# Nanobody design against a Eubacteriales helix-turn-helix protein

The target is a helix-turn-helix protein from Eubacteriales.

Target sequence: MLGLKIKAYMDARGIKQTFLADKTNMGLTTINAILNGNRKIEANEYYDICKALDKPLDFFFQEEKQTHVR

Starting nanobody, numbered sequentially along the chain: QVQLAESGGGLVQAGGSLRLSCAASGRISRALAMGWFRQAPGKERDFVAGINIIFDETYYADSVKGRFTITRDNYKNTLYLQMDSLKPEDTAVYYCKGIWLREDDPGSYDVWGQGTLVTVSS

Computed backbone of the complex, before any changes:
Amino acid sequence: MLGLKIKAYMDARGIKQTFLADKTNMGLTTINAILNGNRKIEANEYYDICKALDKPLDFFFQEEKQTHVR
Amino acid sequence: QVQLAESGGGLVQAGGSLRLSCAASGRISRALAMGWFRQAPGKERDFVAGINIIFDETYYADSVKGRFTITRDNYKNTLYLQMDSLKPEDTAVYYCKGIWLREDDPGSYDVWGQGTLVTVSS
């Protein structure tokens, strides 16, 4: 799930959800719900999140290295 | 729910080394991310090092780059933090953190260990 990949990246880098909320001008509750997989991410929201993290749109679609999925 | 337990803290002289361990009750290869944080007295909990398990990428806080190394052993279900060239400023309670998928509901959950104290004397 895309939100969970973003959450894993942020936690592994120590990036706070408040930083993302501020940079995207989205509510912290909305950010938390997206990142915890409790709400689907809209295309415009994904775009804004990637800009805030300074990552290209395809970054979170790269091949997974662990085998516990699929 | 996976549980985490840190060990390996203690008193060490400046310039010395310690290795922290974080034993997980479940498979760390199935975590989404794991990492180390620390909290010095009177300060907020700060990021030290982390592993994005999904993409197998590691990251370090600037203050520890070149001195600390995060590793994991999927066989032993243990996350490690090798701390070299320790400074008095590294004195803190060190916490292990991990993120796993929930089994019964969509989403994820965060897990923290209880912490292990590292004291670096000059």

All structures and outcomes here come from computational prediction, and none from an assay.

## p.Gly50Asp + p.Ile54Val

This pair of CDR2 replacements is predicted to bind far worse than the starting design. Originally, binder Gly50 grazes target Ala12, while binder Ile54 rests against target Lys5 and Glu64 and forms a backbone hydrogen bond with Lys65. The variant has no reliable pose. A charged side chain may not fit where glycine had none, though the replacements are not tested separately.

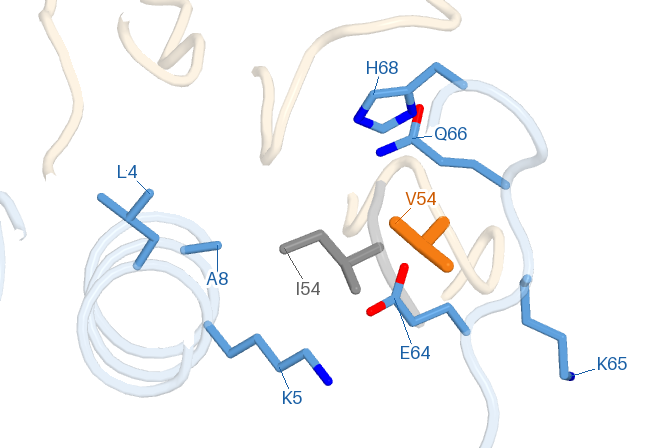
p.Ile54Val laid onto the earlier pose near target Lys5, Glu64 and Lys65, with the old side chain gray, the new one orange and target residues blue. The close-ups each come from a single predicted structure, whose polar contacts are dashed; the description keeps to bonds found in a majority of the models.

## p.Ala33Leu + p.Pro106Met

The predicted effect of these CDR1 and CDR3 replacements is strongly negative. Binder Ala33 sits against Ala8 on a target helix, and binder Pro106 only skims target Gly37 and Asn38. No convincing complex emerges after the change. An alanine-to-alanine contact brings the backbones close, so leucine may crowd it, but the methionine could also contribute.

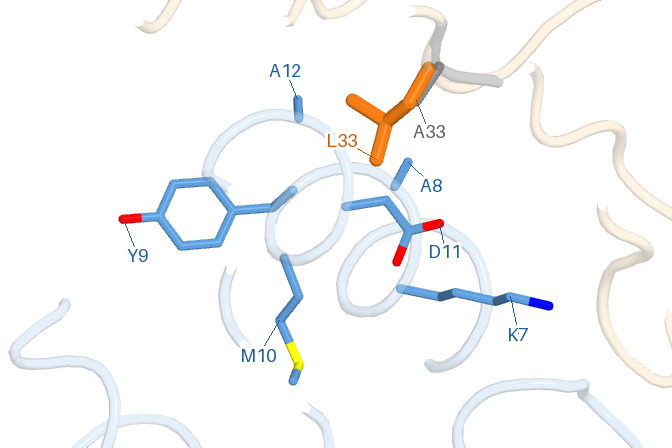
p.Ala33Leu laid onto the earlier pose, with target Lys7 through Ala12.

## p.Ala31Leu + p.Ser108Gly

Predicted binding is about unchanged. In CDR1, position 31 loses its faint contact with target His68. In CDR3, the hydrogen bond from Ser108 to target Lys7 gives way to a backbone bond between Gly108 and target Asn36.

The pose shifts, giving binder Arg30 a salt bridge to target Glu64 and binder Arg102 a hydrogen bond to target Asn38. However, binder Arg72 approaches the like-charged target Arg70, and binder Phe55 leaves target Glu63. Gains and losses may cancel, and the starting design remains the running best.

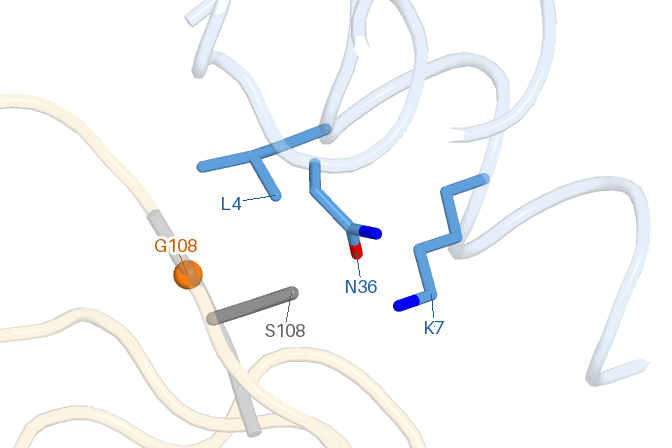
p.Ser108Gly with target Leu4, Lys7 and Asn36.

## p.Ala31Gly + p.Tyr59Glu

This variant is a much poorer predicted binder. Binder Ala31 has only a marginal contact with target His68, whereas Tyr59 in CDR2 lies across target Tyr9, Ala12 and Arg13. The variant cannot be placed with confidence. Glutamate could in principle pair with Arg13, but it lacks the ring's broad packing surface, making it the likelier culprit.

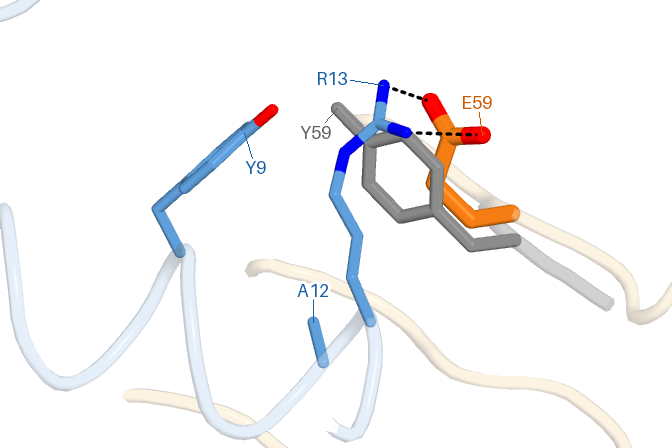
p.Tyr59Glu with target Tyr9, Ala12 and Arg13.

## p.Phe55Ile

On the starting design, this CDR2 replacement is expected to reduce affinity sharply. Binder Phe55 contacts target Phe60, Gln62, Glu63 and Glu64. Isoleucine merely brushes target Lys65, and binder Asp56 loses its own packing against that lysine. In this background, the ring appears to hold CDR2 against the target's C-terminal stretch.

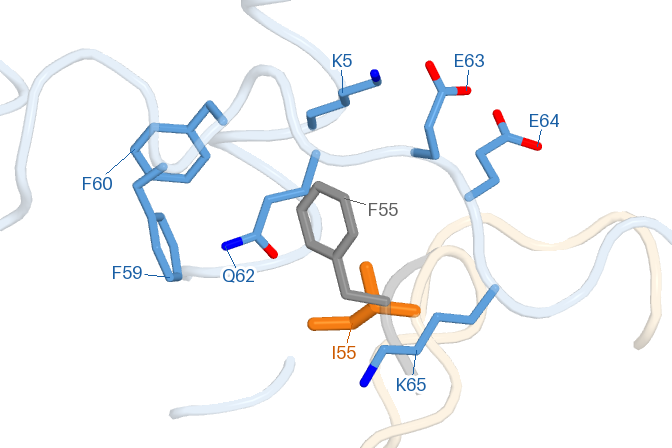
p.Phe55Ile with target Phe60 and Gln62 through Lys65.

## p.Arg30Asp + p.Ser108Phe

Together, these replacements are predicted to bind much worse. Binder Arg30 in CDR1 lightly touches target Gln66 and His68, and binder Ser108 hydrogen-bonds to target Lys7. The variant yields no trustworthy pose. Phenylalanine may be too bulky beside Lys7, or the charge reversal at 30 may be unfavorable near the target's acidic Glu64.

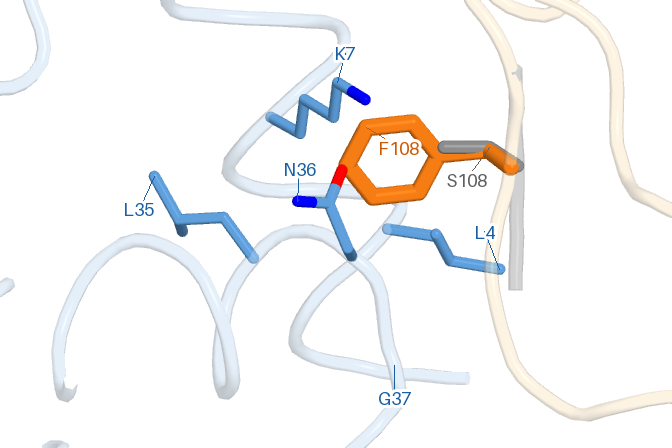
p.Ser108Phe laid onto the earlier pose, with target Leu4, Lys7 and Asn36.

## p.Asp56Gln + p.Ser108Ala

The predicted effect is positive, and this variant becomes the running best. Gln56 in CDR2 packs against target Lys65, as the aspartate did. Binder Ala108 gives up serine's bond to target Lys7, but rests on Leu4 and forms a backbone hydrogen bond with Asn36.

The links from binder Arg30 to target Glu64 and binder Arg102 to target Asn38 return, and binder Phe55 trades target Glu63 for Lys5. Alanine may allow the same close backbone approach as glycine while adding nonpolar contact, although its share cannot be separated from glutamine's.

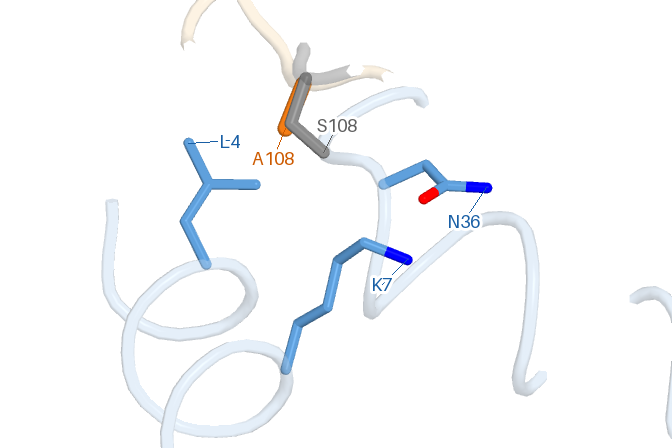
p.Ser108Ala with target Leu4, Lys7 and Asn36.

## p.Asn52Asp + p.Pro106Leu

This pair is expected to enhance affinity and is carried forward. In CDR2, Asn52 packs against target Ala8, while Asp52 makes lighter contact with Ala8, Tyr9 and Ala12. In CDR3, Leu106 keeps proline's slight touch on target Gly37 and just reaches Leu4.

Binder Lys97 gains packing against target Asp11 and binder Ala108 against target Lys7, while binder Phe55 leaves target Glu64. The replaced residues' own contacts explain little, so the benefit may come from how CDR3 settles.

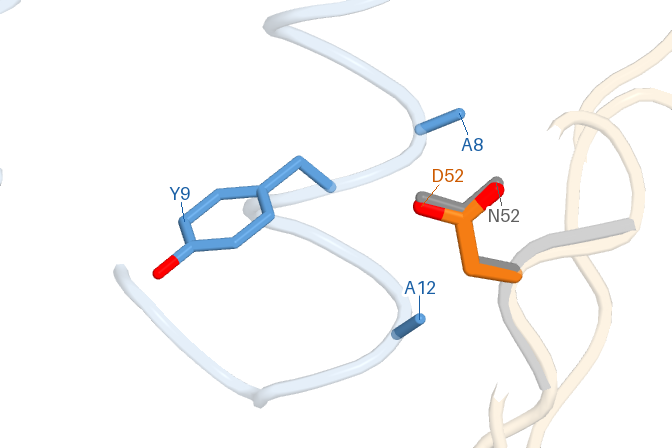
p.Asn52Asp with target Ala8, Tyr9 and Ala12.

## p.Gly50Ser + p.Leu101Ile

The variant is predicted to bind far worse than the running best. Binder Gly50 grazes target Ala12, and Leu101 in CDR3 grazes target Leu4. With both replaced, no dependable pose remains. Both variants that add a side chain at 50 fare badly, suggesting tight space, but each carries a second replacement.

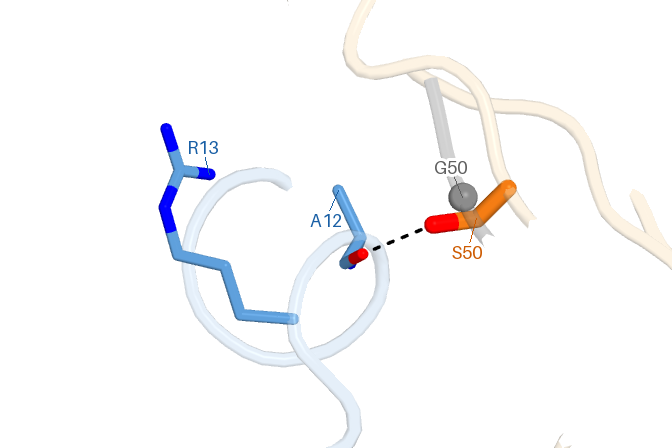
p.Gly50Ser with target Ala12 and Arg13.

## p.Tyr59Phe + p.Leu106Glu

Predicted affinity stays about level, and neither replacement is kept. Binder residue 59 packs against target Arg13 with or without its hydroxyl, which suggests that the ring is what matters. Binder Glu106 skims target Leu4 and Gly37 as leucine does, consistent with a peripheral position. Binder Phe55 loses contact with target Lys5 at no evident cost.

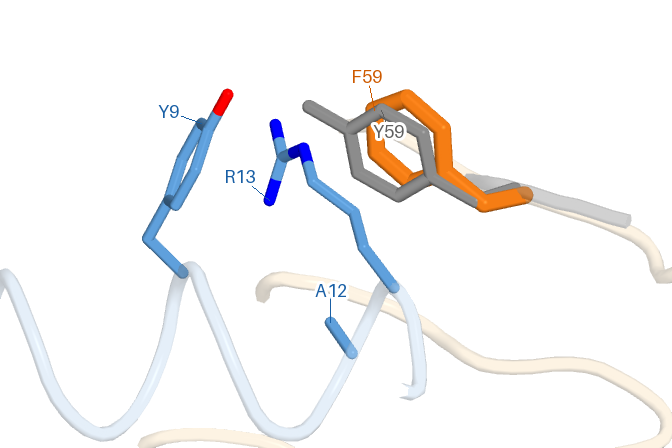
p.Tyr59Phe with target Tyr9, Ala12 and Arg13.

## p.Phe55Ile on the updated background

This time the replacement gives a better predicted binder, which becomes the running best. Binder Phe55 now packs only against target Lys5 and Gln62. Isoleucine lightly touches target Phe59 and Lys65, and binder Asp52 gains packing against target Ala8.

The background now contains Asp52, Gln56, Leu106 and Ala108, and the ring has already lost most of its original partners. Removing it may therefore cost little and let CDR2 settle against the helix. A replacement's outcome can reverse once the rest of the interface changes.

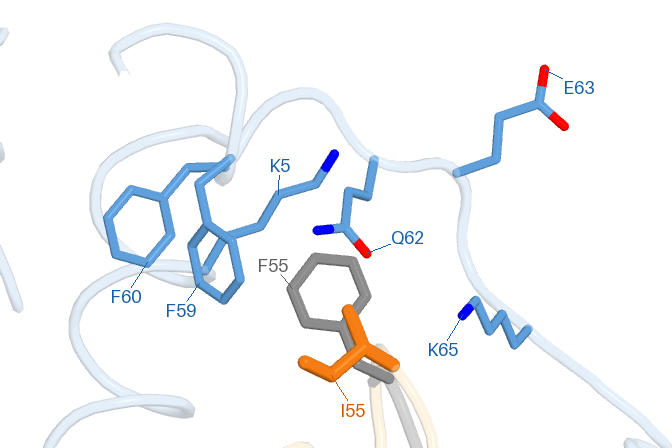
p.Phe55Ile with target Lys5, Phe59, Gln62 and Lys65.

## p.Ala108Asp

Aspartate here is expected to reduce affinity. Binder Ala108 packs against target Lys7 and bonds to the Asn36 backbone. Asp108 keeps both interactions, adds packing against target Leu4 and Asn36, and forms a salt bridge with Lys7.

These added contacts do not explain the loss. Possibly, stripping water from a carboxylate beside Leu4 costs more than the bridge returns, especially as binder Asp110 already pairs with that lysine.

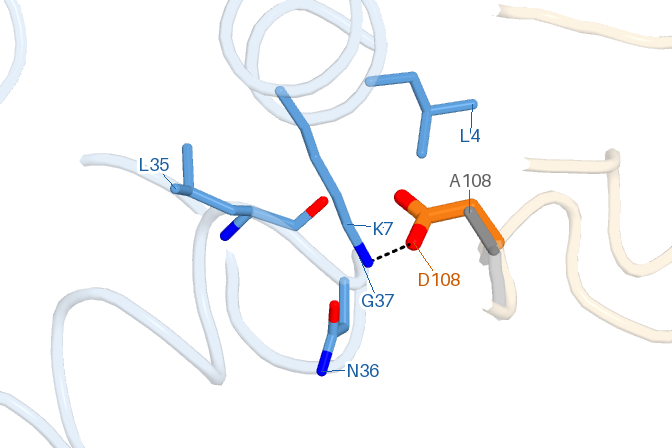
p.Ala108Asp with target Leu4, Lys7 and Asn36.

## p.Asp52Ser

The predicted effect of this single replacement is strongly negative. In the running best, binder Asp52 lies against target Ala8 and hydrogen-bonds to the backbone of Tyr9. With serine, no credible pose is found. Aspartate and the original asparagine are similar in size, so serine may be too short to fill their place against the helix.

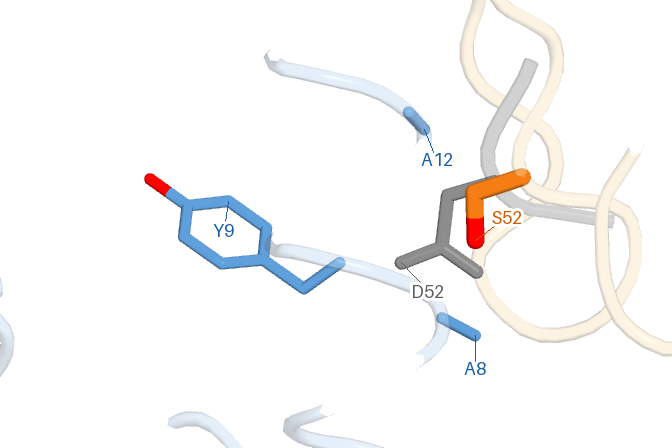
p.Asp52Ser with target Ala8, Tyr9 and Ala12.

## p.Lys97Arg + p.Gly107Asn

These CDR3 replacements make a far poorer predicted binder. Binder Lys97 both packs against and forms a salt bridge with target Asp11. Arginine keeps the bridge, but loses the packing and brings its positive charge near target Lys7.

Binder Gly107 skims target Leu4, Asn36 and Gly37, whereas Asn107 hydrogen-bonds to Asn38. Binder Arg102 loses its own bond to Asn38, and binder Leu32 leaves target Leu4. Charge repulsion and a displaced loop are both plausible causes.

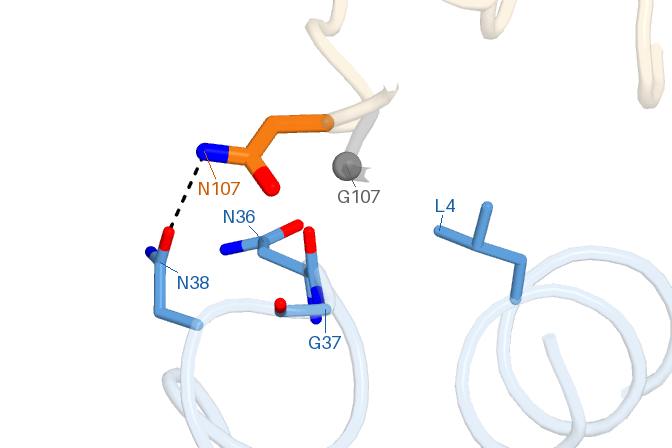
p.Gly107Asn with target Leu4, Asn36, Gly37 and Asn38.

## p.Ile54Thr

The predicted effect is roughly neutral, so isoleucine stays. Binder Ile54 contacts target Lys5, Ala8 and Glu64, with a backbone hydrogen bond to Lys65. Threonine keeps the Lys5 contact and moves the backbone bond to Glu64, while binder Gln56 loses its packing against Lys65. A smaller branched side chain seems sufficient, perhaps because the backbone supplies part of the grip.

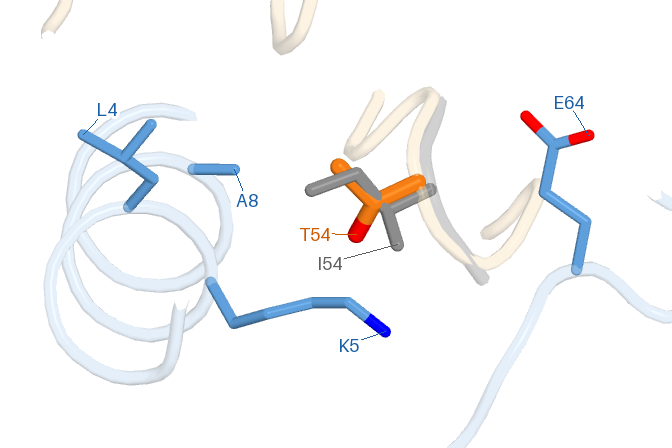
p.Ile54Thr with target Leu4, Lys5, Ala8 and Glu64.

## p.Ile55Tyr + p.Lys97Asn

This combination is predicted to bind far worse. Binder Ile55 makes only glancing contact with target Phe59 and Lys65, while binder Lys97 forms the salt bridge with target Asp11. The variant has no well-defined pose. Short, neutral asparagine cannot supply that bridge, and restoring a ring at 55 may add to the loss.

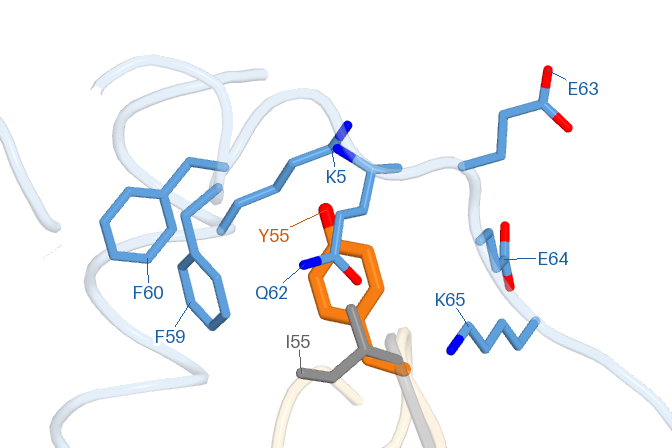
p.Ile55Tyr laid onto the earlier pose, with target Lys5, Phe59 and Lys65.

## p.Leu32Met + p.Ile99Tyr

The variant is expected to reduce affinity. In CDR1, Leu32 packs against target Leu4, but methionine only brushes Leu4 and Ala8. In CDR3, Ile99 rests on target Lys7 and Asp11. Tyrosine instead contacts Leu4, Lys7 and Ala8 and hydrogen-bonds to the Leu35 backbone.

Binder Ile54 loses target Ala8, binder Ala108 loses its packing on target Lys7, and binder Lys97 moves near that lysine's like charge. The ring may gain contacts at its neighbors' expense, though methionine's looser fit could matter too.

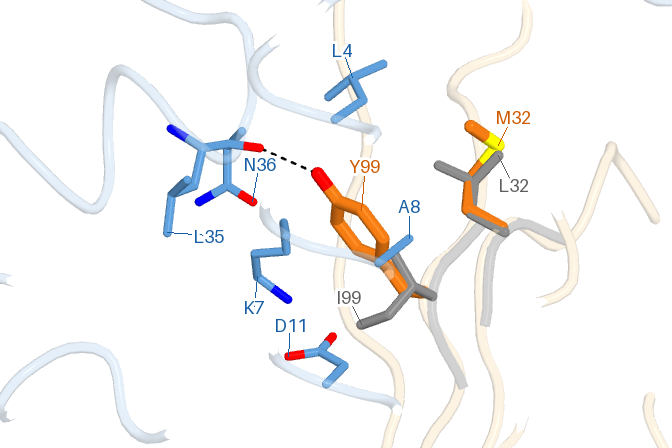
p.Leu32Met + p.Ile99Tyr with target Leu4, Lys7, Ala8, Asp11 and Leu35.

## The overall best design

The best design carries p.Asn52Asp + p.Phe55Ile + p.Asp56Gln + p.Pro106Leu + p.Ser108Ala. It is predicted to bind far better than the starting nanobody, with a confidently modelled interface.

Final sequence: QVQLAESGGGLVQAGGSLRLSCAASGRISRALAMGWFRQAPGKERDFVAGIDIIIQETYYADSVKGRFTITRDNYKNTLYLQMDSLKPEDTAVYYCKGIWLREDDLGAYDVWGQGTLVTVSS

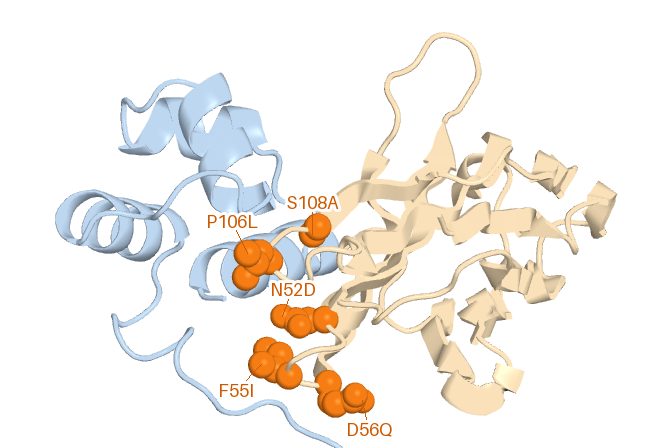
The final complex, with the target pale blue, the binder pale orange and side chains that differ from the start as orange spheres.

## What this target wants from a binder

The predictions favor close packing along the target helix from Leu4 to Arg13. Binder Leu32 covers Leu4, a small Ala33 meets Ala8, and Ile99 lies on Lys7 and Asp11. Aromatic residues at binder 47, in the framework, and 59 cover the Arg13 end, with tyrosine or phenylalanine serving at 59. Binder 52 favors aspartate, which bonds to the target's Tyr9 backbone, and does not tolerate serine.

Complementary charges surround this packing: binder Lys97 pairs with target Asp11, Asp110 with Lys7, Glu44 with Lys16, and Arg30 with Glu64. At the edges, binder Ala108 and Ile54 form backbone bonds with target Asn36 and Lys65, and binder Arg102 bonds to target Asn38. Binder 108 does best small and uncharged, 54 also accepts threonine, and 106 accepts varied chemistry. Isoleucine at 55 is favored only in the later background.

The predictions argue against aspartate at binder 108, despite its extra salt bridge. On the weaker evidence of paired replacements, they also disfavor added bulk at 33, 50, 99, 107 and 108, loss of the ring at 59, and replacement of Lys97.